# Residue replacements in a nanobody against the putative hydrolase DJ90_1065

The target is DJ90_1065, a putative metal-dependent hydrolase from bacteria; the sequence used may be a single domain of it. The site combines helices and loops, and the binder is a 113-residue nanobody (VHH).

Target sequence: MDYRYPIGKFEFTGKISTAQREQWIREIETLPARMRQAVEGLSEDQLNLPYREGGWTLRQVVHHVADSHINAYTRFKLALTEDNPTIRPYFEDRWAELPDSMADIGVSLALLEALHQRWVILLKALSEADYERTFQHPESGTTTSLAYNLGTYAWHGNHHLAHITSLRTRLVL

Starting nanobody: EVQLVESGGGVVQPGGSLRLSCVASRIISDDFMMAWYRQTPGNQRDWLATIVSDGRIHYADSVKGRFTVSRDNAKNTVYLQMNSLRPEDTALYYCRDVEKMYWGQGTLVTVSS

Co-folded model of the target and the binder:
């Protein structure tokens, strides 16, 4: 098993249907509760175990999902209010080493719940034309549609959830 | 097939010490995680400690400060040093190769006067 990509990488080709977007919105909507369930009952020492060799601790994974989804939410708003804006990437590995990534996970679990509530309200209200709006990555020059970015972050939440659940299975927790 | 063999169990008085060993029958390499568990009759196996390939070690609250894990890669062995033993530490002790999901057969520790 590939513990780094336990559900594989996100890939999607062709036109993104309304049904596909609705599925991804549902995945984003349920992620905070699924994340809370995945960490339920873990001790502080267990949260400090890495999910794979050379990987983040489970604690860092939880805080990373919050950091990542704050950035993703912001990029949605930028693309909806500006014409193909250039987004600012961030160094996720460096963010994961900052002192607040060592804090009680409850803070980021609560943050995800509130953030995803607002995010889902936005996502459900967007038109077809809104989902065709784009932003640009400065490093690659790649243009990303909001429809594709929706799928990316539905996958991203599931990806990191699987990091936690896979380790729990391997450690018999 | 690789087997893990625990040894070093026995009978000890409260306050005493024991050192358990876990040896692989073939290869115990730089495996990502090795872990110790214990089991009392009628209960699930309880996680006690984990040693990661990068040298980090994590302990359950119930044994922190009393138990120490170490590794000798030249001997393909992981150790559990148990100090200040109490009657509630009486259990069957297992090691696990977490990445390969292997269990040993267990070694019995009895703490009694």
């Amino acid at each position: 098993m590939d513990y780094r990509y336990p559900i594989g990488k996100f890939e999607f080709t062709g036109k993104i249907s309304t049904a596909q977007r609705e599925q991804w919105i549902r995945e984003i909507e349920t992620l905070p509760a699924r994340m809370r369930q995945a960490v339920e009952g873990l001790s502080e020492d267990q949260l400090n175990l890495p999910y794979r060799e050379g990987g983040w601790t489970l604690r860092q994974v939880v805080h990373h999902v919050a950091d990542s989804h704050i950035n993703a939410y912001t990029r949605f708003k930028l693309a909806l209010t500006e014409d193909n804006p250039t987004i600012r990437p961030y160094f996720e590995d460096r963010w994961a080493e900052l002192p607040d990534s060592m804090a009680d996970i409850g803070v980021s679990l609560a943050l995800l719940e509130a953030l995803h509530q607002r995010w889902v309200i936005l996502l459900k209200a967007l038109s077809e034309a809104d989902y065709e709006r784009t932003f640009q990555h400065p490093e690659s020059g790649t243009t990303t549609s909001l429809a594709y970015n929706l799928g990316t972050y539905a996958w991203h939440g599931n990806h990191h959830l699987a990091h936690i659940t896979s380790l729990r299975t391997r450690l018999v927790l | 097939e690789v087997q893990l063999v625990e040894s070093g169990g026995g009978v000890v008085q409260p306050g005493g010490s024991l050192r358990l060993s876990c040896v692989a029958s073939r290869i115990i390499s730089d495996d990502f995680m090795m872990a110790w568990y214990r089991q009392t009759p009628g209960n699930q196996r309880d996680w006690l400690a984990t040693i990661v390939s990068d040298g980090r070690i994590h302990y359950a609250d119930s044994v922190k400060g009393r138990f120490t894990v170490s590794r000798d890669n030249a001997k393909n062995t992981v150790y559990l040093q148990m100090n200040s033993l109490r009657p509630e530490d009486t259990a069957l002790y297992y090691c696990r190769d977490v990445e390969k999901m292997y269990w040993g057969q267990g070694t019995l520790v009895t703490v009694s006067s």

Numbering runs sequentially along each chain, without an antibody scheme. All structures and binding outcomes here are computed predictions, with no measured affinities behind them.

On the target, the site comprises Y3 and parts of two stretches, D45 to E53 and L167 to L173. In the starting model, the nanobody's CDR2 lies along the first stretch, CDR3 meets the second stretch and target Y3, and M33 of CDR1 bridges the two stretches. Each design is made from, and compared with, the best one so far, called the reference.

## R56Q + R96N

R56Q + R96N ranks far worse than the starting nanobody, which remains the reference. Originally, R56 in CDR2 rests against target P50, and R96 in CDR3 hydrogen bonds to the backbone of target R170. The variant cannot be placed reliably on the target. The shorter, neutral side chains may fail to reach these partners, but their effects cannot be separated.

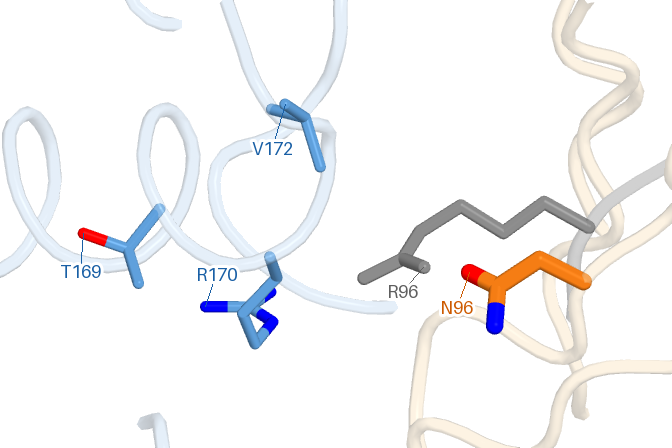
R96N beside target T169, R170 and V172, with the old side chain gray, the new one orange and target residues blue. Dashes in these pictures mark polar contacts in a single prediction; the text goes by what most predictions agree on, which may be fewer bonds.

## M33W + D54V + M101L

M33W + D54V + M101L ranks better and becomes the reference. In CDR1, W33 keeps methionine's contacts with target P50, L167 and L171 and exchanges target L49 for R52. L101 in CDR3 lies against target R170 as methionine did, while CDR2 position 54 has no lasting contact in either form. A broad indole plausibly suits the proline and leucine surface, although the gain belongs to the set.

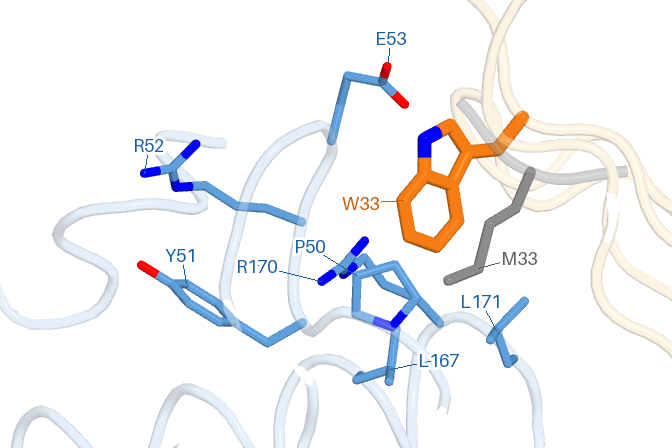
M33W among target residues including P50, R52, L167 and L171.

## R96L + L101I

Predicted binding is far weaker with R96L + L101I, and neither CDR3 replacement is kept. In the reference, R96 bonds to the backbone of target R170 and touches target V172, while L101 leans on target R170. No dependable complex emerges for the variant. Leucine's side chain cannot donate arginine's hydrogen bond, a possible cause, though I101 may contribute.

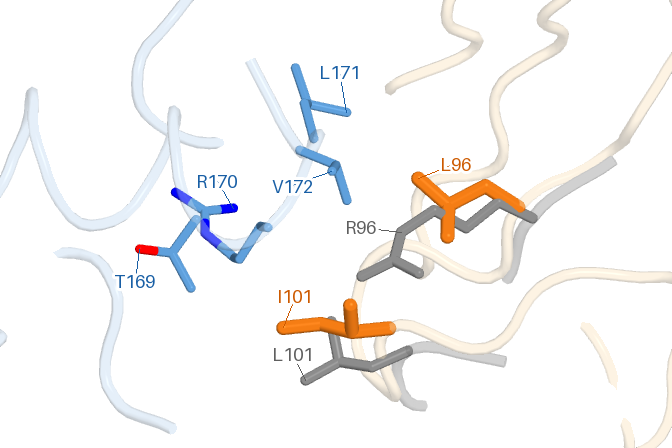
R96L + L101I with target T169, R170, L171 and V172.

## R96M

R96M alone ranks worse, so arginine stays. Methionine settles against target L171 but gives up the hydrogen bond to target R170 and the contact with target V172. Binder D31 also comes near the like-charged target E53. Nonpolar contact here appears to be a poor substitute for arginine's combination of reach and hydrogen bonding.

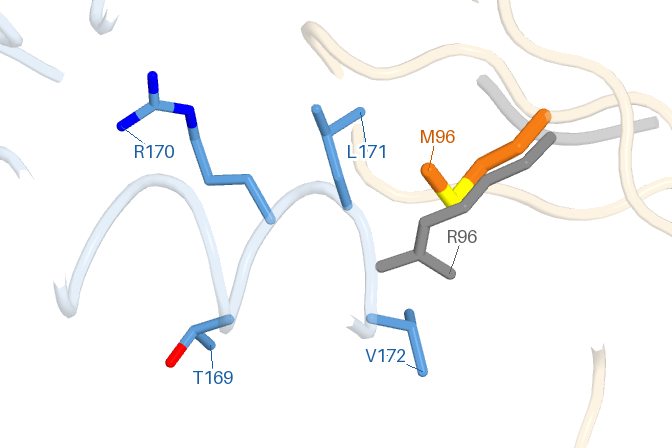
R96M with target T169, R170, L171 and V172.

## S53H + H58V + E99V

The design carrying S53H + H58V + E99V ranks far worse and is set aside. It alters three contacting residues: S53 in CDR2 hydrogen bonds to target E53, H58 in CDR2 covers target L49 and P50, and E99 in CDR3 meets target Y3. The variant's position on the target is uncertain, so the loss cannot be traced to any one of them.

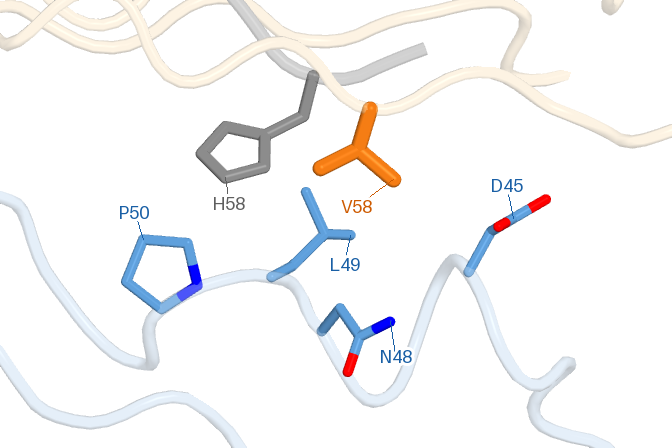
H58V near target D45, N48, L49 and P50.

## H58W

H58W is predicted to bind more tightly and is carried forward. Tryptophan retains histidine's contacts with target L49 and P50 and adds a hydrogen bond to the backbone of target N48. Its larger ring probably covers the nonpolar patch while positioning its NH for that bond. Elsewhere, binder V52 and the backbone of binder V54 engage target E53, while W33 loses target P50.

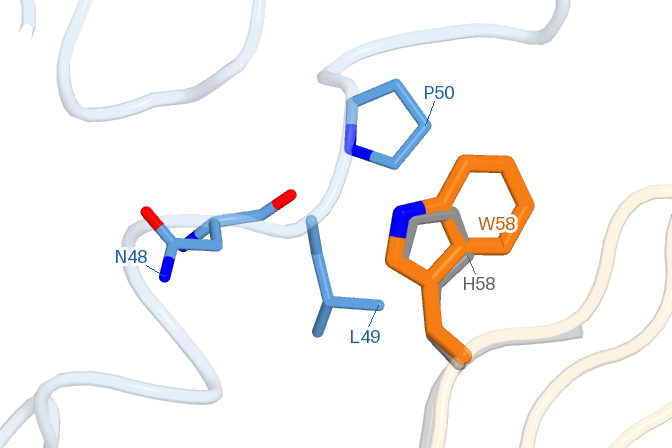
H58W with target N48, L49 and P50.

## D31E

D31E ranks about the same as the reference and is not adopted. In CDR1, aspartate has no persistent partner, and the longer glutamate only brings its negative charge near target E53. Any repulsion seems too small to matter.

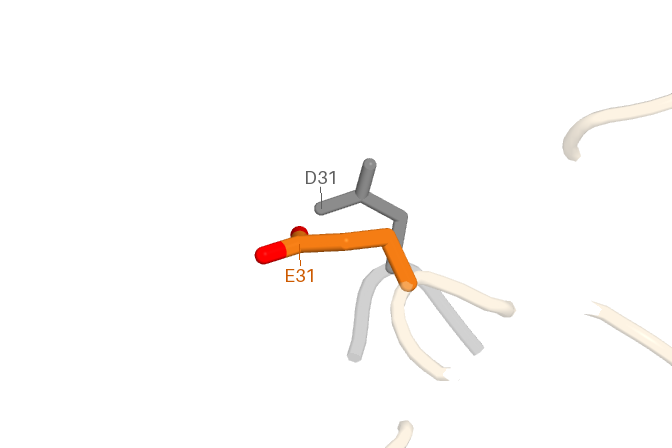
D31E, with no target residue close enough to be drawn.

## D30S + F32V + E99Y

With D30S + F32V + E99Y, the nanobody ranks far worse, and the reference stands. Beforehand, the CDR1 residues contribute little directly: D30 has no stable contact and F32 only grazes target E53. E99 rests on target Y3 and hydrogen bonds to it. The variant yields no trustworthy arrangement, leaving open whether altered CDR1 shape or the CDR3 change is responsible.

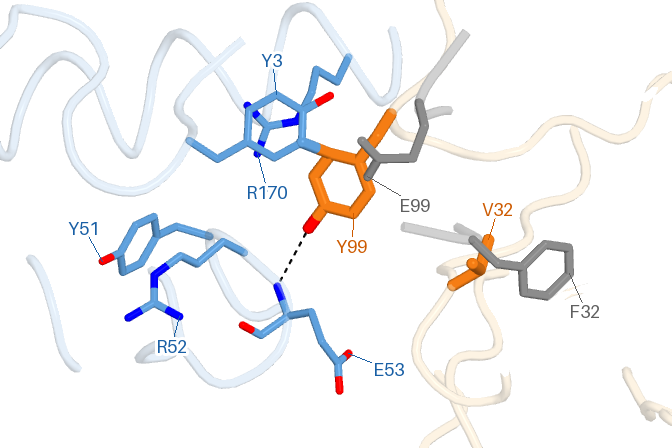
E99Y + F32V with target Y3, Y51, R52, E53 and R170.

## Y59F + V98T

Y59F + V98T is predicted to bind more weakly and is dropped. CDR2 position 59 only brushes target D45 with either ring. In CDR3, V98 contacts target R170 and L171, whereas threonine keeps only R170. Binder E99 also stops resting on target Y3, while W33 gains target E53. A hydroxyl may suit the neighboring leucine less well than a methyl, although V98T is not tested alone.

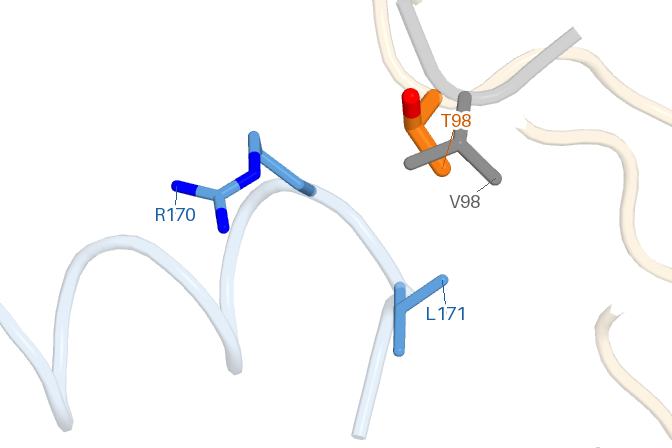
V98T beside target R170 and L171.

## E99V

On its own, E99V ranks far worse and is not retained. Glutamate lies against target Y3 and hydrogen bonds to it, while the short, nonpolar valine hardly reaches it. Losing that interaction may explain the cost in this particular sequence background.

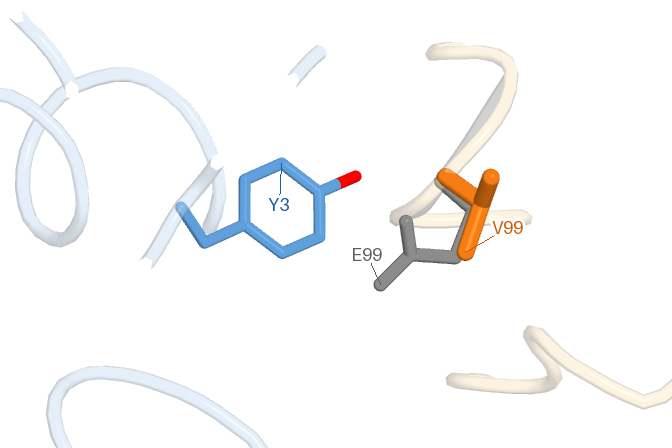
E99V beside target Y3.

## A35W + V54K + W58Y

Much weaker binding is predicted for A35W + V54K + W58Y, leaving the reference unchanged. There, A35 in CDR1 just reaches target L171, V54 contacts target E53, and W58 engages target N48, L49 and P50. The variant has no reliable placement. Tryptophan may crowd the space around position 35, or tyrosine may miss the indole's hydrogen bond, but neither idea is isolated.

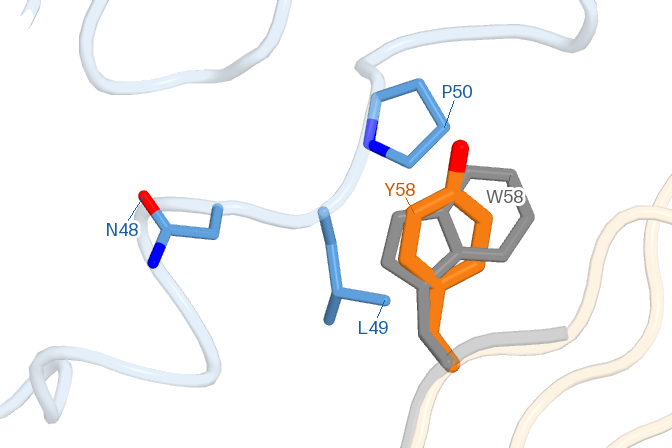
W58Y, laid onto the earlier design's pose, with target N48, L49 and P50.

## D31E + R56K + E99V

D31E + R56K + E99V ranks far better and becomes the reference. Binder positions 31 and 56 have no consistent target contact before or after. V99 again gives up glutamate's hold on target Y3, and W33 regains target P50.

These contacts do not explain so large a gain. On the same reference, D31E alone is neutral and E99V alone ranks far worse. R56K is never tested singly, so the result belongs to the combination and shows that single replacements can be poor guides to a set.

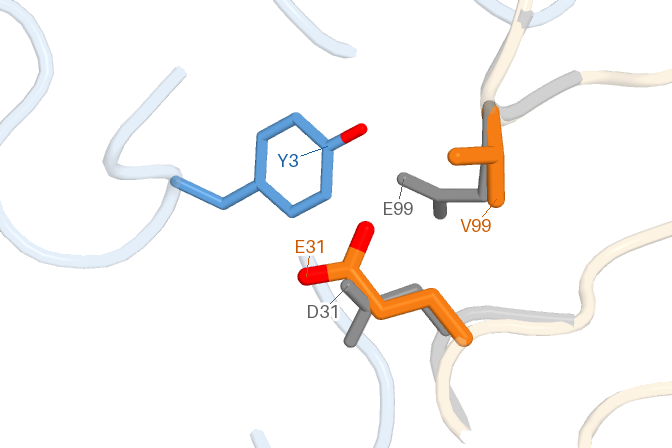
E99V + D31E, shown with target Y3.

## W33H + L101Y

The pair W33H + L101Y ranks far worse and is discarded. In the reference, W33 spans target P50, R52, L167 and L171, and L101 adjoins target R170. The variant's binding geometry is unresolved. The smaller, more polar histidine may be unable to bridge both target stretches, though tyrosine's bulk could also interfere.

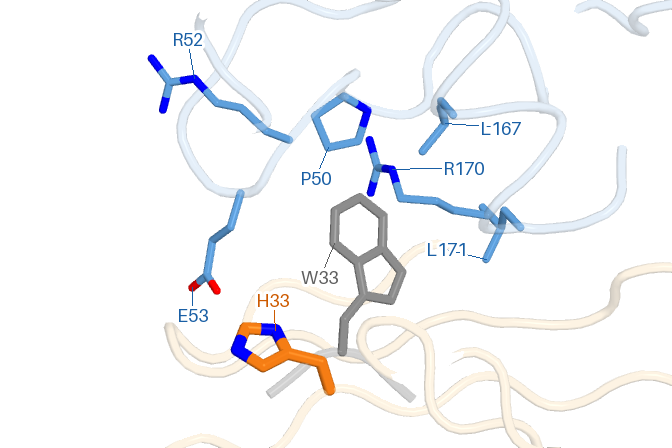
W33H, laid onto the earlier design's pose, with target residues including P50, R52, L167 and L171.

## V52Y

V52Y leaves predicted binding about level, and valine stays. In CDR2, tyrosine keeps valine's contact with target E53, reaches target P50 and hydrogen bonds to its backbone. Meanwhile, binder W33 trades target P50 and R52 for Y3 and R170. The larger ring may therefore redistribute contacts without a net benefit.

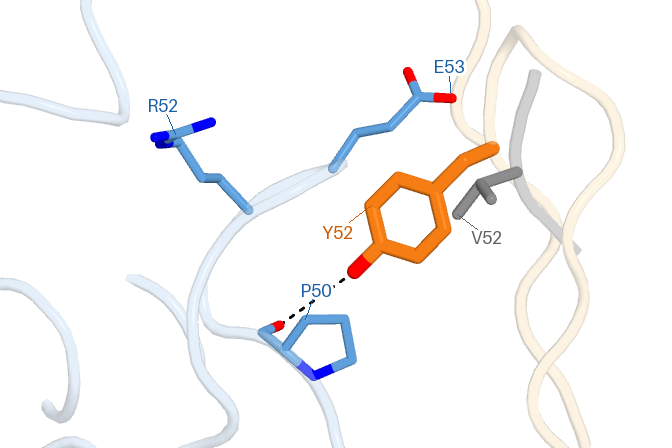
V52Y with target P50, R52 and E53.

## S53Y + R96K + L101N

S53Y + R96K + L101N is predicted to bind far more weakly and is not kept. Binder Y53 preserves a backbone hydrogen bond to target E53 but lacks serine's side-chain bond. K96 still bonds to the backbone of target R170, yet loses target V172. N101 lets go of target R170, and W33 of target P50. Several losses probably add up despite the preserved charge at position 96.

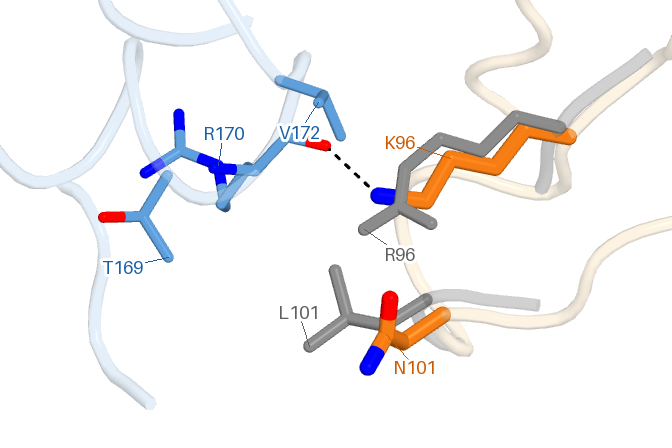
R96K + L101N with target T169, R170 and V172.

## V54D + V99Y

V54D + V99Y ranks better and is the new reference. Where V99 scarcely met target Y3, tyrosine lies against target Y3 and E53 and hydrogen bonds to the latter. D54, the starting residue restored, loses valine's backbone bond to target E53 and only skims it. Tyrosine's ring and hydroxyl offer the likelier explanation, though the replacements are not separated.

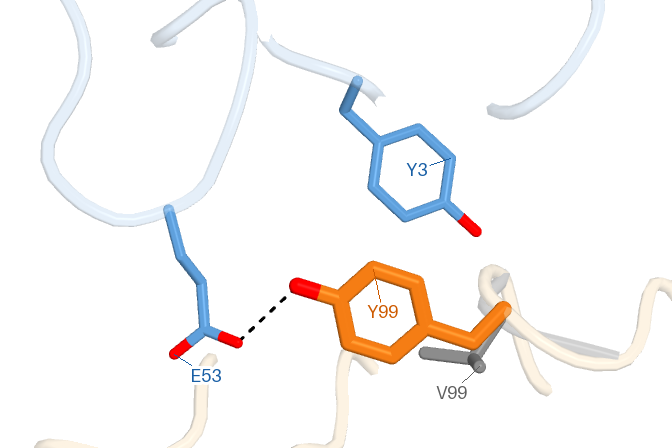
V99Y with target Y3 and E53.

## W33M + Y99E + L101G

W33M + Y99E + L101G ranks far worse, so the reference holds. W33 touches target P50, R52, E53, L167 and L171, of which methionine keeps only L171. Glycine removes the contact between binder position 101 and target R170. E99 loses target E53 but hydrogen bonds to target Y3 and forms a salt bridge with target R170. These polar gains apparently cannot offset the lost packing.

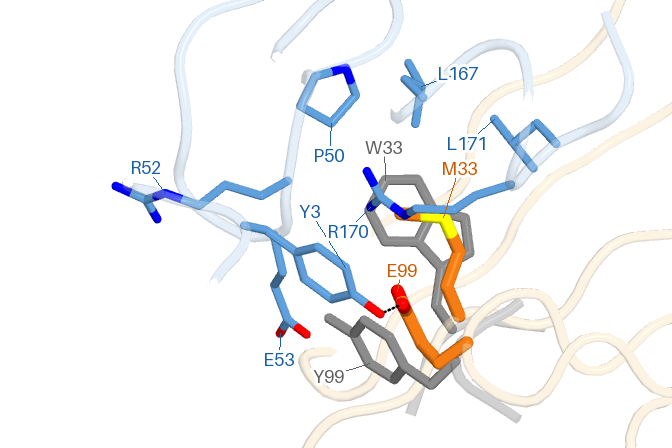
W33M + Y99E with target residues including Y3, E53, R170 and L171.

## V52I

V52I ranks about even with the reference and is not carried forward. Isoleucine contacts target E53 as valine does, while binder W33 loses target P50. The extra carbon finds no new partner, consistent with the unchanged outcome.

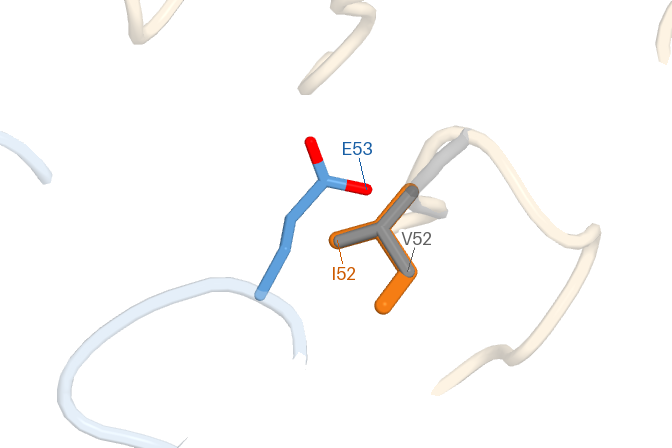
V52I beside target E53.

## D31E + M33W + R56K + H58W + E99Y + M101L

The best design overall is the one produced by V54D + V99Y. It differs from the start by D31E + M33W + R56K + H58W + E99Y + M101L, ranks far better than the start and has a confidently predicted interface.

Final nanobody: EVQLVESGGGVVQPGGSLRLSCVASRIISDEFWMAWYRQTPGNQRDWLATIVSDGKIWYADSVKGRFTVSRDNAKNTVYLQMNSLRPEDTALYYCRDVYKLYWGQGTLVTVSS

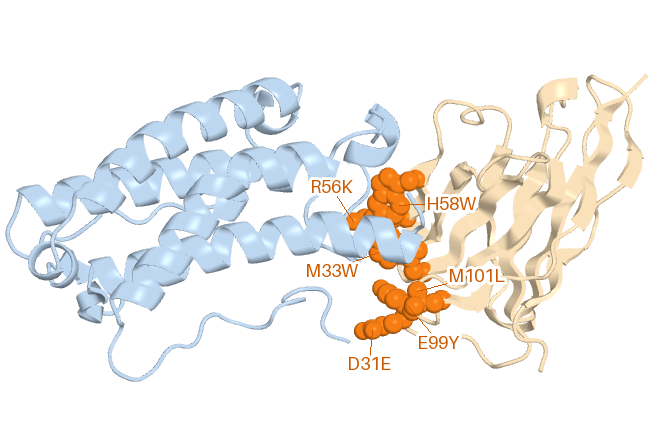
The whole final complex, with the target pale blue, the binder pale orange and side chains that differ from the start as orange spheres.

## What the predictions favor against this target

The predictions favor large aromatic side chains at binder positions 33, 58 and 99. W33 bridges target P50, R52 and E53 to L167 and L171. W58, whose benefit is shown by a single replacement, covers target L49 and P50 while bonding to the backbone of target N48. Y99 links target Y3 and E53, although results at position 99 depend on the accompanying replacements.

Along target R170 to V172, the models favor arginine at binder position 96 for its backbone hydrogen bond and reach, with nonpolar V98 and L101 alongside. Binder S53 supplies a small hydrogen-bonding side chain for target E53. Framework Y37, W47 and W103 contact the target's nonpolar L171 to L173 but are never varied.

Enlarging binder V52 brings no predicted gain. The predictions argue against replacing R96 and, on the less direct evidence of combined replacements, against smaller side chains at 33 or 58, a polar one at 98, or a polar or absent one at 101.